Engineer: The target is an H-type lectin domain-containing protein from Rhodobacterales, possibly just one domain of it: MSDGYSFTAVRQGSAMLFNHHESGGEMWTGEGPREIRRYVEFGHTFIGNPAVHVSLGLIDSIASSNLRTDISAADVTKDGFTILFRTWGDSRLARIRADWLAIGPGYDPAIWALD

The starting design is a 65-residue minibinder: DPDRVVSEDNYTQTVRGKDGKEYKVKIRARLKADDRLVITFRIDSNVPPNLEVEIKDGEIKIRIN

Folding the sequences together gives this model.
């Protein structure tokens, strides 16, 4: 039986989306349109889809070319979301870290106490 | 050592977001011995905004959505 109020849950984290300098991956060695997808799990945190914010926290790029980045959150559910990172042209990216924050409806603390 | 820092610049840009509010973005840019630029960001804000970052013609351009 609900008391007519809601509970807010918060999760946050960081993800190094790739390190292609070390591996020789296409973000570092390639050209043209390139994409990285990274799924993030919230665990059993939200009872409904949270609002998610994603931003760039660290960019490691060759100094001699233009930087082209596009980062976003996609496929947001109560269980997780996907970080989408894209670049294009002659960008050469060694590493990208994304920082994220999720805020949404959480579980009633009384439900956790039922066992 | 390719990761040796050969120069470092620390500065603040004031960026106007879509909400009309101004955010101070602290930027650390480190040039590595192997010609990589490593940029990190810190925003003094209660709400972490999404940053869009572009380097064009040697200039770091930041937008907040």

Where do they meet?

Analyst: All the structures and binding effects here are predictions rather than measurements. The binder's third strand pairs with a target strand: binder Asp35, Leu37, Ile39 and Phe41 make backbone hydrogen bonds with target Ala63, Ser61, Ile59 and Gly57, respectively. Binder Arg36 lies against target His21, Trp28, Asp60 and Ser61. On the binder's fourth strand, Asn50 and Ile55 bond to the backbone of target Val54 and Leu67. Each mutant is compared with the parent sequence, the best design so far.

Engineer: Does binding survive methionine in place of binder Arg36?

Analyst: No, it is predicted to weaken sharply. Arginine rests against the rings of target His21 and Trp28 and forms a salt bridge with Asp60, despite the target's positive Arg95 nearby. The mutant has no reliable bound structure, plausibly because methionine offers length without the charge.

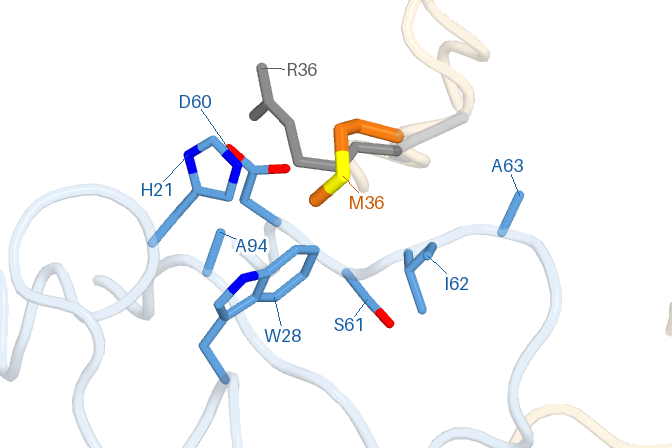
Methionine in place of binder Arg36, with the old side chain gray, the new one orange, and target residues including His21, Trp28 and Asp60 blue. Each close-up shows one of several predicted models, with close polar atoms joined by dashes; the description keeps to bonds found in a majority of the models.

Engineer: Is glutamate in place of binder Lys56 a downgrade?

Analyst: No, it is predicted to be essentially a lateral move. Either side chain only grazes target Asn66, which may be why reversing the charge matters so little. The parent sequence stays.

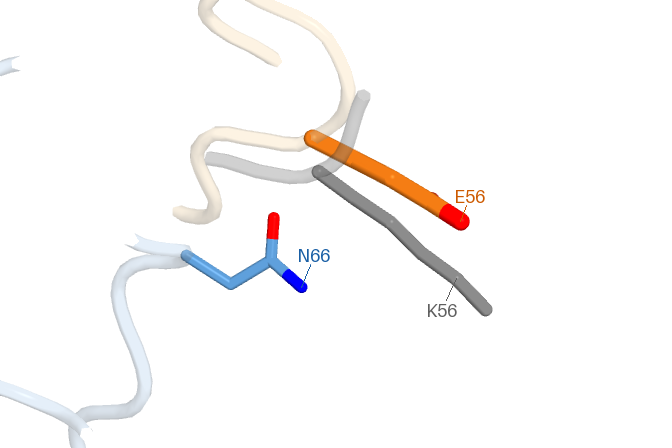
Glutamate in place of binder Lys56, beside target Asn66.

Engineer: With tyrosine in place of its Arg36, does the binder become less sticky?

Analyst: Yes, far less sticky in the prediction, with no dependable placement on the target. An aromatic ring might seem suited to target His21 and Trp28, but it cannot replace the salt bridge to Asp60.

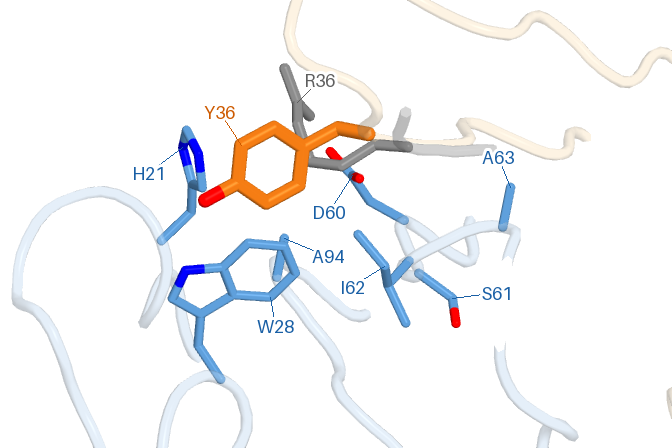
Tyrosine in place of binder Arg36, laid onto the parent's pose near target His21, Trp28 and Asp60.

Engineer: What happens when the binder carries glutamate in place of Leu37 and threonine in place of Asp57?

Analyst: Predicted binding deteriorates, and the bound arrangement becomes uncertain. Binder Leu37 sat against target Ala63, whereas binder Asp57 hardly reached target Asn66. A charge beside alanine's methyl group could be unfavorable, but the two mutations are not separated.

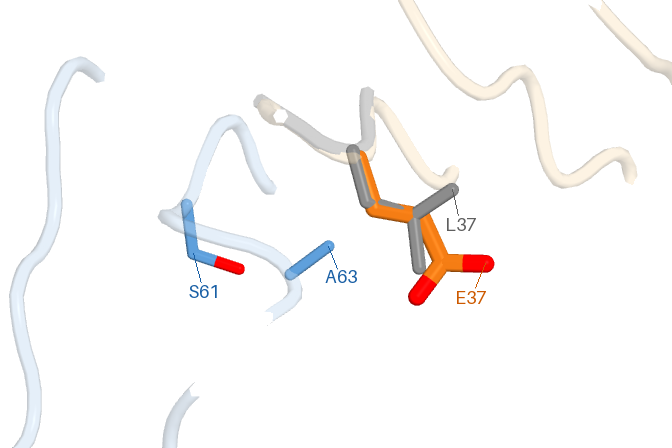
Glutamate in place of binder Leu37, near target Ser61 and Ala63.

Engineer: Would the mutant with methionine in place of binder Leu51 bind less well?

Analyst: No, it is expected to bind about as well. Leucine skims target Ser55 and Leu56, while flexible methionine settles against Leu56. That closer contact brings no clear benefit, so leucine stays.

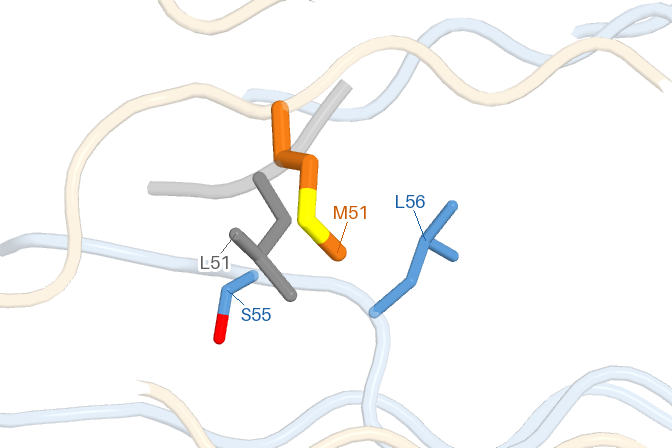
Methionine in place of binder Leu51, near target Ser55 and Leu56.

Engineer: Does binding survive leucine in place of binder Ile55 intact?

Analyst: Yes, it is predicted to remain intact. The backbone hydrogen bond with target Leu67 drops out, but leucine still nestles against that residue, and the hydrophobic contact may suffice. The mutation is not kept.

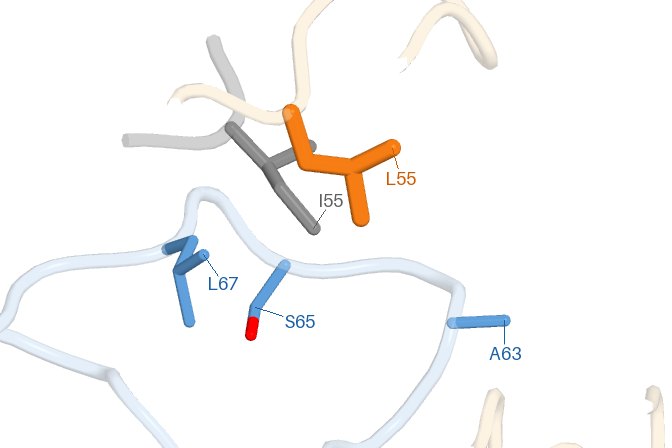
Leucine in place of binder Ile55, near target Ala63, Ser65 and Leu67.

Engineer: Should asparagine in place of binder Glu52 be considered a downgrade?

Analyst: No, it is a large predicted upgrade. Glutamate had no lasting contact from this fourth-strand position. Asparagine lies against target Asp70 and hydrogen-bonds to the backbone of Ile71. Nearby, the backbones of binder Pro49 and Leu51 gain bonds to target Ser55, and binder Leu51 pairs with the backbone of target Leu56. A short, neutral amide probably fits beside Asp70 where another acid cannot, letting the strand settle. This mutant becomes the parent sequence.

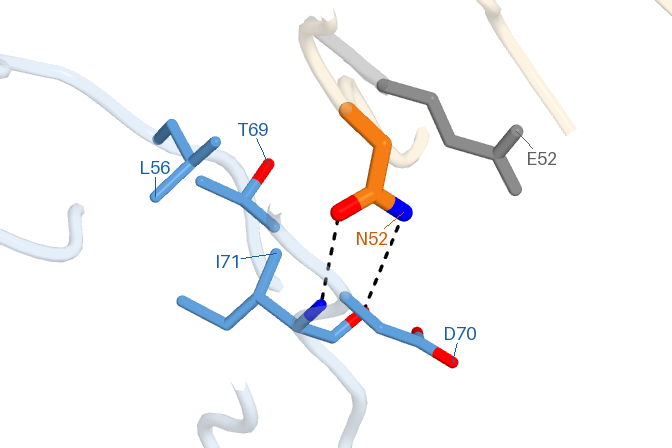
Asparagine in place of binder Glu52, among target Leu56, Thr69, Asp70 and Ile71.

Engineer: Is the binder less sticky with glycine in place of its Asp35 and serine in place of its Asn52?

Analyst: Yes, it is modelled as far less sticky. Glycine preserves the backbone bond to target Ala63, but serine makes no persistent contact, and the new bonds from binder Pro49 and Leu51 vanish. That suggests serine is responsible, although glycine's flexibility could contribute.

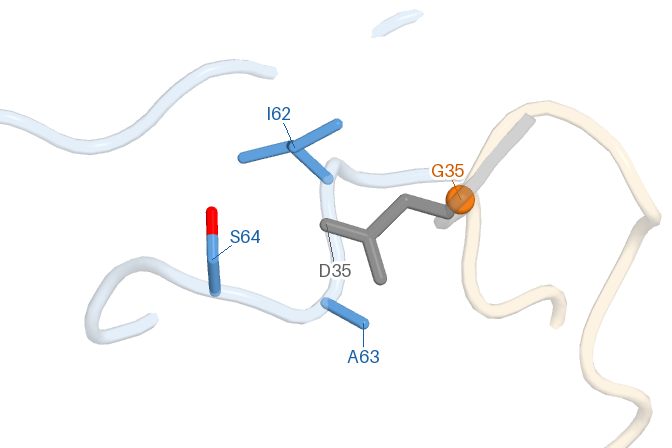
Glycine in place of binder Asp35, near target Ile62, Ala63 and Ser64.

Engineer: What happens with leucine in place of binder Arg36?

Analyst: Binding is predicted to deteriorate greatly. Leucine still contacts target His21 and Trp28 and adds Ile62, but loses Ser61 and the salt bridge to Asp60. Hydrophobic contact alone seems insufficient here.

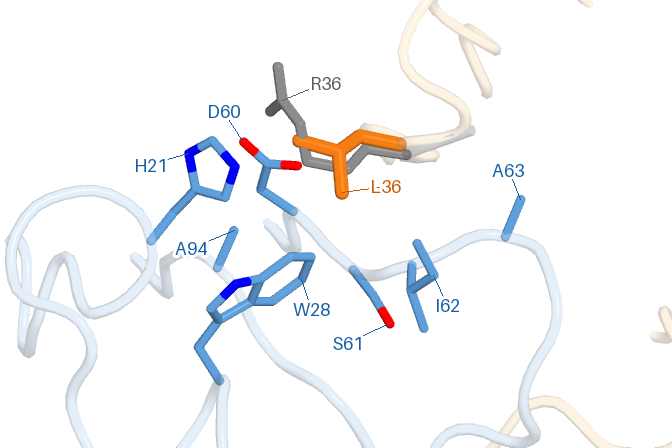
Leucine in place of binder Arg36, near target His21, Trp28, Asp60 and Ile62.

Engineer: Would a binder with tyrosine in place of Asp34 and lysine in place of Leu51 bind less well?

Analyst: Yes, far less well by prediction, and no trustworthy complex emerges. In the parent, binder loop residue Asp34 only brushes target His21 and Ile62, while binder Leu51 bonds to target Ser55 and Leu56. A charged lysine might disturb that pairing, but the bulky tyrosine could also be to blame.

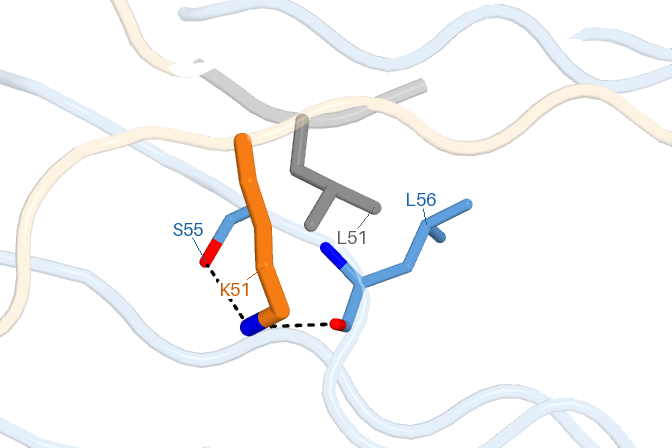
Lysine in place of binder Leu51, near target Ser55 and Leu56.

Engineer: Does binding survive arginine in place of binder Asn52 intact?

Analyst: No, computed binding weakens greatly. Arginine forms no salt bridge with target Asp70 and merely grazes Thr69, while binder Pro49 and Leu51 lose their bonds to target Ser55. Fit appears to matter more here than opposite charge.

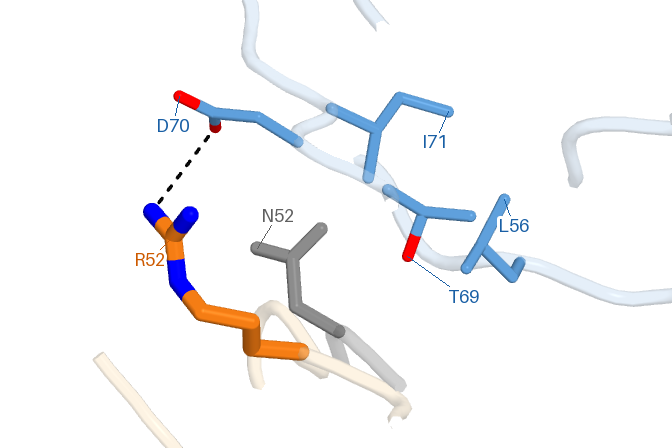
Arginine in place of binder Asn52, near target Thr69, Asp70 and Ile71.

Engineer: Is leucine in place of binder Ile39 a step down?

Analyst: No, the prediction is a sideways step. The bond to target Ile59 persists, as it runs between backbones and either side chain can support it. Binder Asn52 loses its packing against target Asp70 without evident cost. The parent sequence is unchanged.

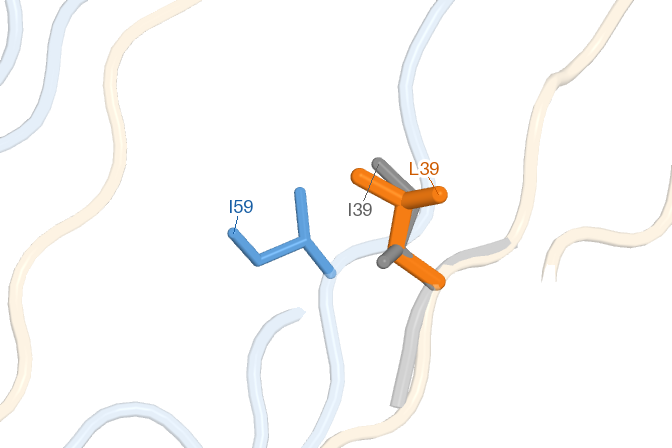
Leucine in place of binder Ile39, beside target Ile59.

Engineer: With isoleucine in place of its Val47, does the binder lose stickiness?

Analyst: No, it is predicted to be about equally sticky. This loop residue keeps its contact with target His53, and the larger side chain also reaches Ile103. The extra hydrophobic contact gives no clear advantage, so valine stays.

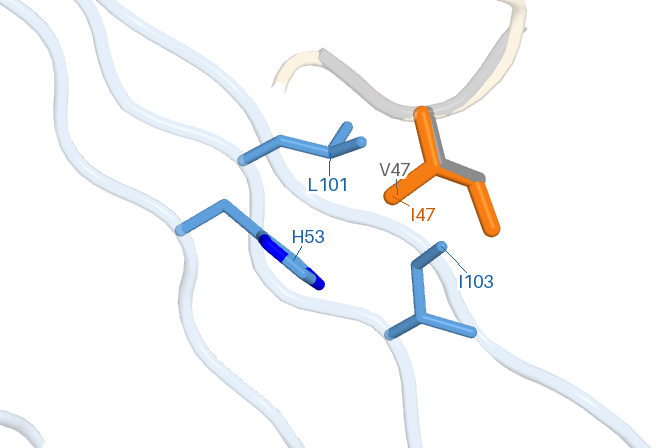
Isoleucine in place of binder Val47, near target His53, Leu101 and Ile103.

Engineer: What happens with tyrosine in place of binder Arg36, now that the parent sequence has Asn52?

Analyst: Predicted binding again deteriorates sharply, with no convincing bound structure. The improved fourth strand apparently cannot make up for losing arginine and its salt bridge to target Asp60.

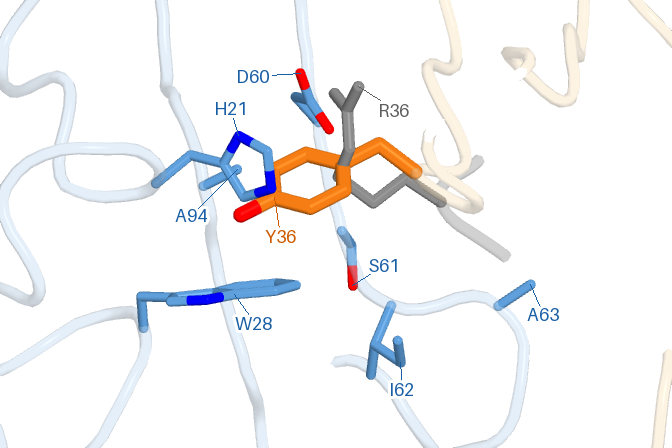
Tyrosine in place of binder Arg36, superposed on the parent's pose beside target His21, Trp28 and Asp60.

Engineer: Would the mutant with aspartate in place of binder Glu54 bind less well?

Analyst: No, it is expected to bind better. Glutamate lightly touched target Leu67, and aspartate makes similarly faint contact with Leu67, Arg68 and Thr69. Binder Arg63, on the fifth strand, gains a hydrogen bond to the backbone of target Thr69. The shorter acid may help indirectly by positioning that arginine. Asp54 joins the parent sequence.

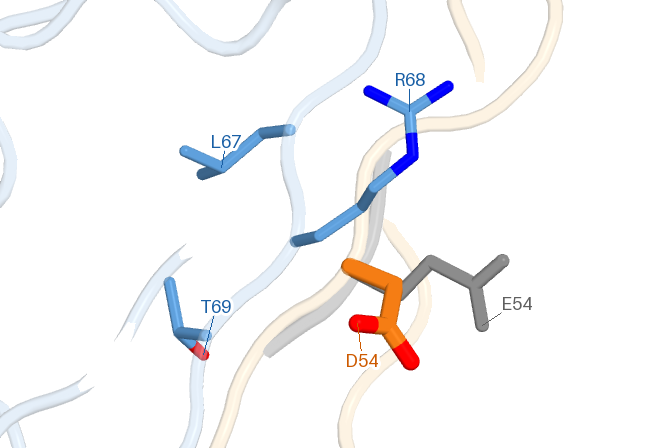
Aspartate in place of binder Glu54, near target Leu67, Arg68 and Thr69.

Engineer: Does binding survive when the binder has tyrosine in place of Asn50 and arginine in place of Leu51?

Analyst: No, it is predicted to weaken severely. Asparagine bridged the backbones of target Val54 and Ile71, whereas tyrosine leans on target Ser55 and Leu101. Arginine loses leucine's backbone bonds and scarcely reaches target Leu101. Binder Val47, Pro49 and Asn52 lose contacts too. The larger pair seems to dislodge the segment, though neither mutation can be singled out.

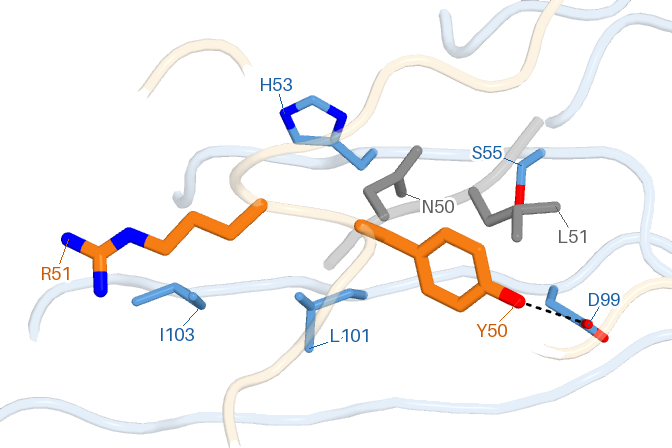
Tyrosine and arginine in place of binder Asn50 and Leu51, with the old binder laid onto the new pose near target His53, Ser55 and Leu101.

Engineer: Is it a downgrade to put leucine in place of both binder Ile39 and Phe41?

Analyst: No, it is a predicted upgrade. Both positions keep their backbone bonds, although phenylalanine's packing against target Gly57 and Ile59 goes. Binder Asn52 gains hydrogen bonds to target Thr69 and the Asp70 backbone, binder Val53 trades target Leu56 for Leu67, and binder Thr40 leaves target Leu58. Removing the ring may let the fourth strand seat better. Leu39 alone was neutral, but in an earlier parent, so Leu41 cannot take sole credit. Both are carried forward.

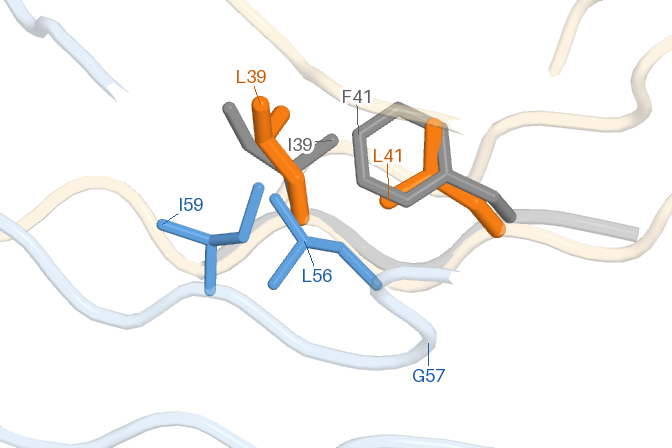
Leucines in place of binder Ile39 and Phe41, near target Leu56, Gly57 and Ile59.

Engineer: With arginine in place of its Val47 and serine in place of its Asn52, is the binder less sticky?

Analyst: Yes, less sticky as modelled. Arginine contacts target Ile103 instead of His53. Serine keeps the bond to target Ile71 but loses Thr69 and Asp70, and binder Asn50 loses its own bond to Ile71. New links from binder Asp54 to target Thr69 and from binder Arg63 to target Asp70 apparently do not compensate. Either mutation could contribute.

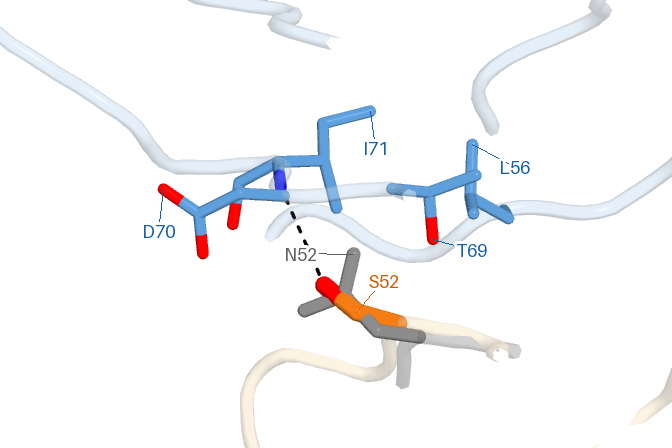
Serine in place of binder Asn52, near target Thr69, Asp70 and Ile71.

Engineer: What happens with glutamate back in place of binder Asp54?

Analyst: Binding is predicted to deteriorate. Glutamate only skims target Leu67, binder Arg63 loses its bond to target Thr69, and binder Asn52 loses its bonds to target Thr69 and Asp70. This supports the inference that the acid's length matters through its neighbors.

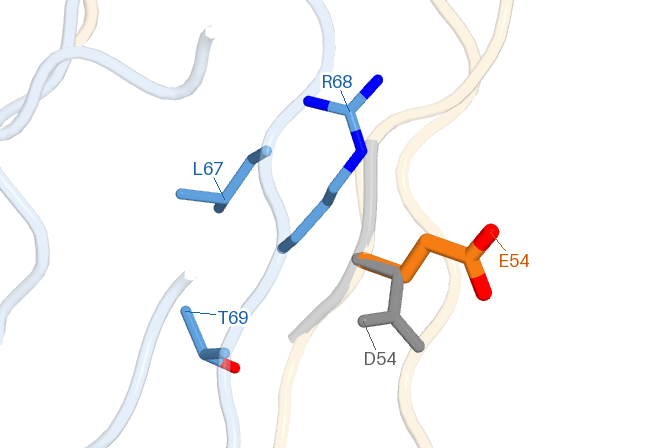
Glutamate in place of binder Asp54, near target Leu67, Arg68 and Thr69.

Engineer: Which design is best overall?

Analyst: The binder carrying Leu39, Leu41, Asn52 and Asp54. It is predicted to bind far better than the starting design, with a confidently modelled interface: DPDRVVSEDNYTQTVRGKDGKEYKVKIRARLKADDRLVLTLRIDSNVPPNLNVDIKDGEIKIRIN

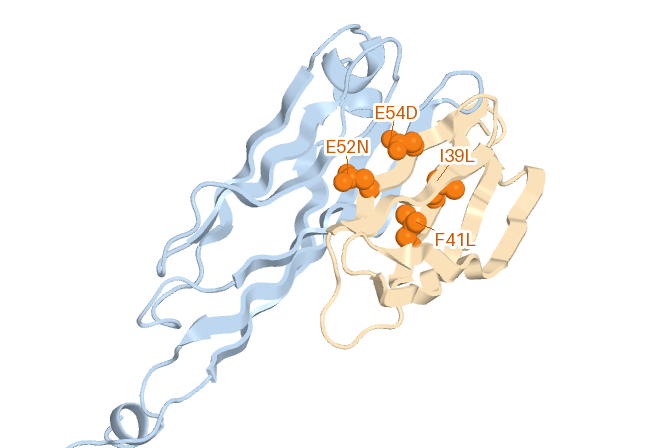
The whole final complex, with the target pale blue, the binder pale orange, and side chains that differ from the start as orange spheres.

Engineer: What does this target want from a binder?

Analyst: The predictions favor backbone pairing along two binder strands: the third against the target stretch from Gly57 to Ala63, and the fourth against target Leu56 and Leu67. On the third strand they favor arginine at 36, which combines contact with target His21 and Trp28 with a salt bridge to Asp60, and leucines together at 39 and 41.

On the fourth strand they favor short polar side chains. Binder Asn50 and Asn52 bond to the target's backbone, while binder Asp54 seems to help Asn52 and Arg63 engage the region around target Thr69. Conservative hydrophobic swaps at binder positions 47, 51 and 55, or a charge reversal at 56, bring no predicted gain.

The predictions argue against methionine, leucine or tyrosine at binder position 36, glutamate or arginine at 52, and glutamate at 54. Serine at 52, tyrosine at 50 and charges at 37, 47 or 51 are also suspect, though that evidence comes only from double mutants.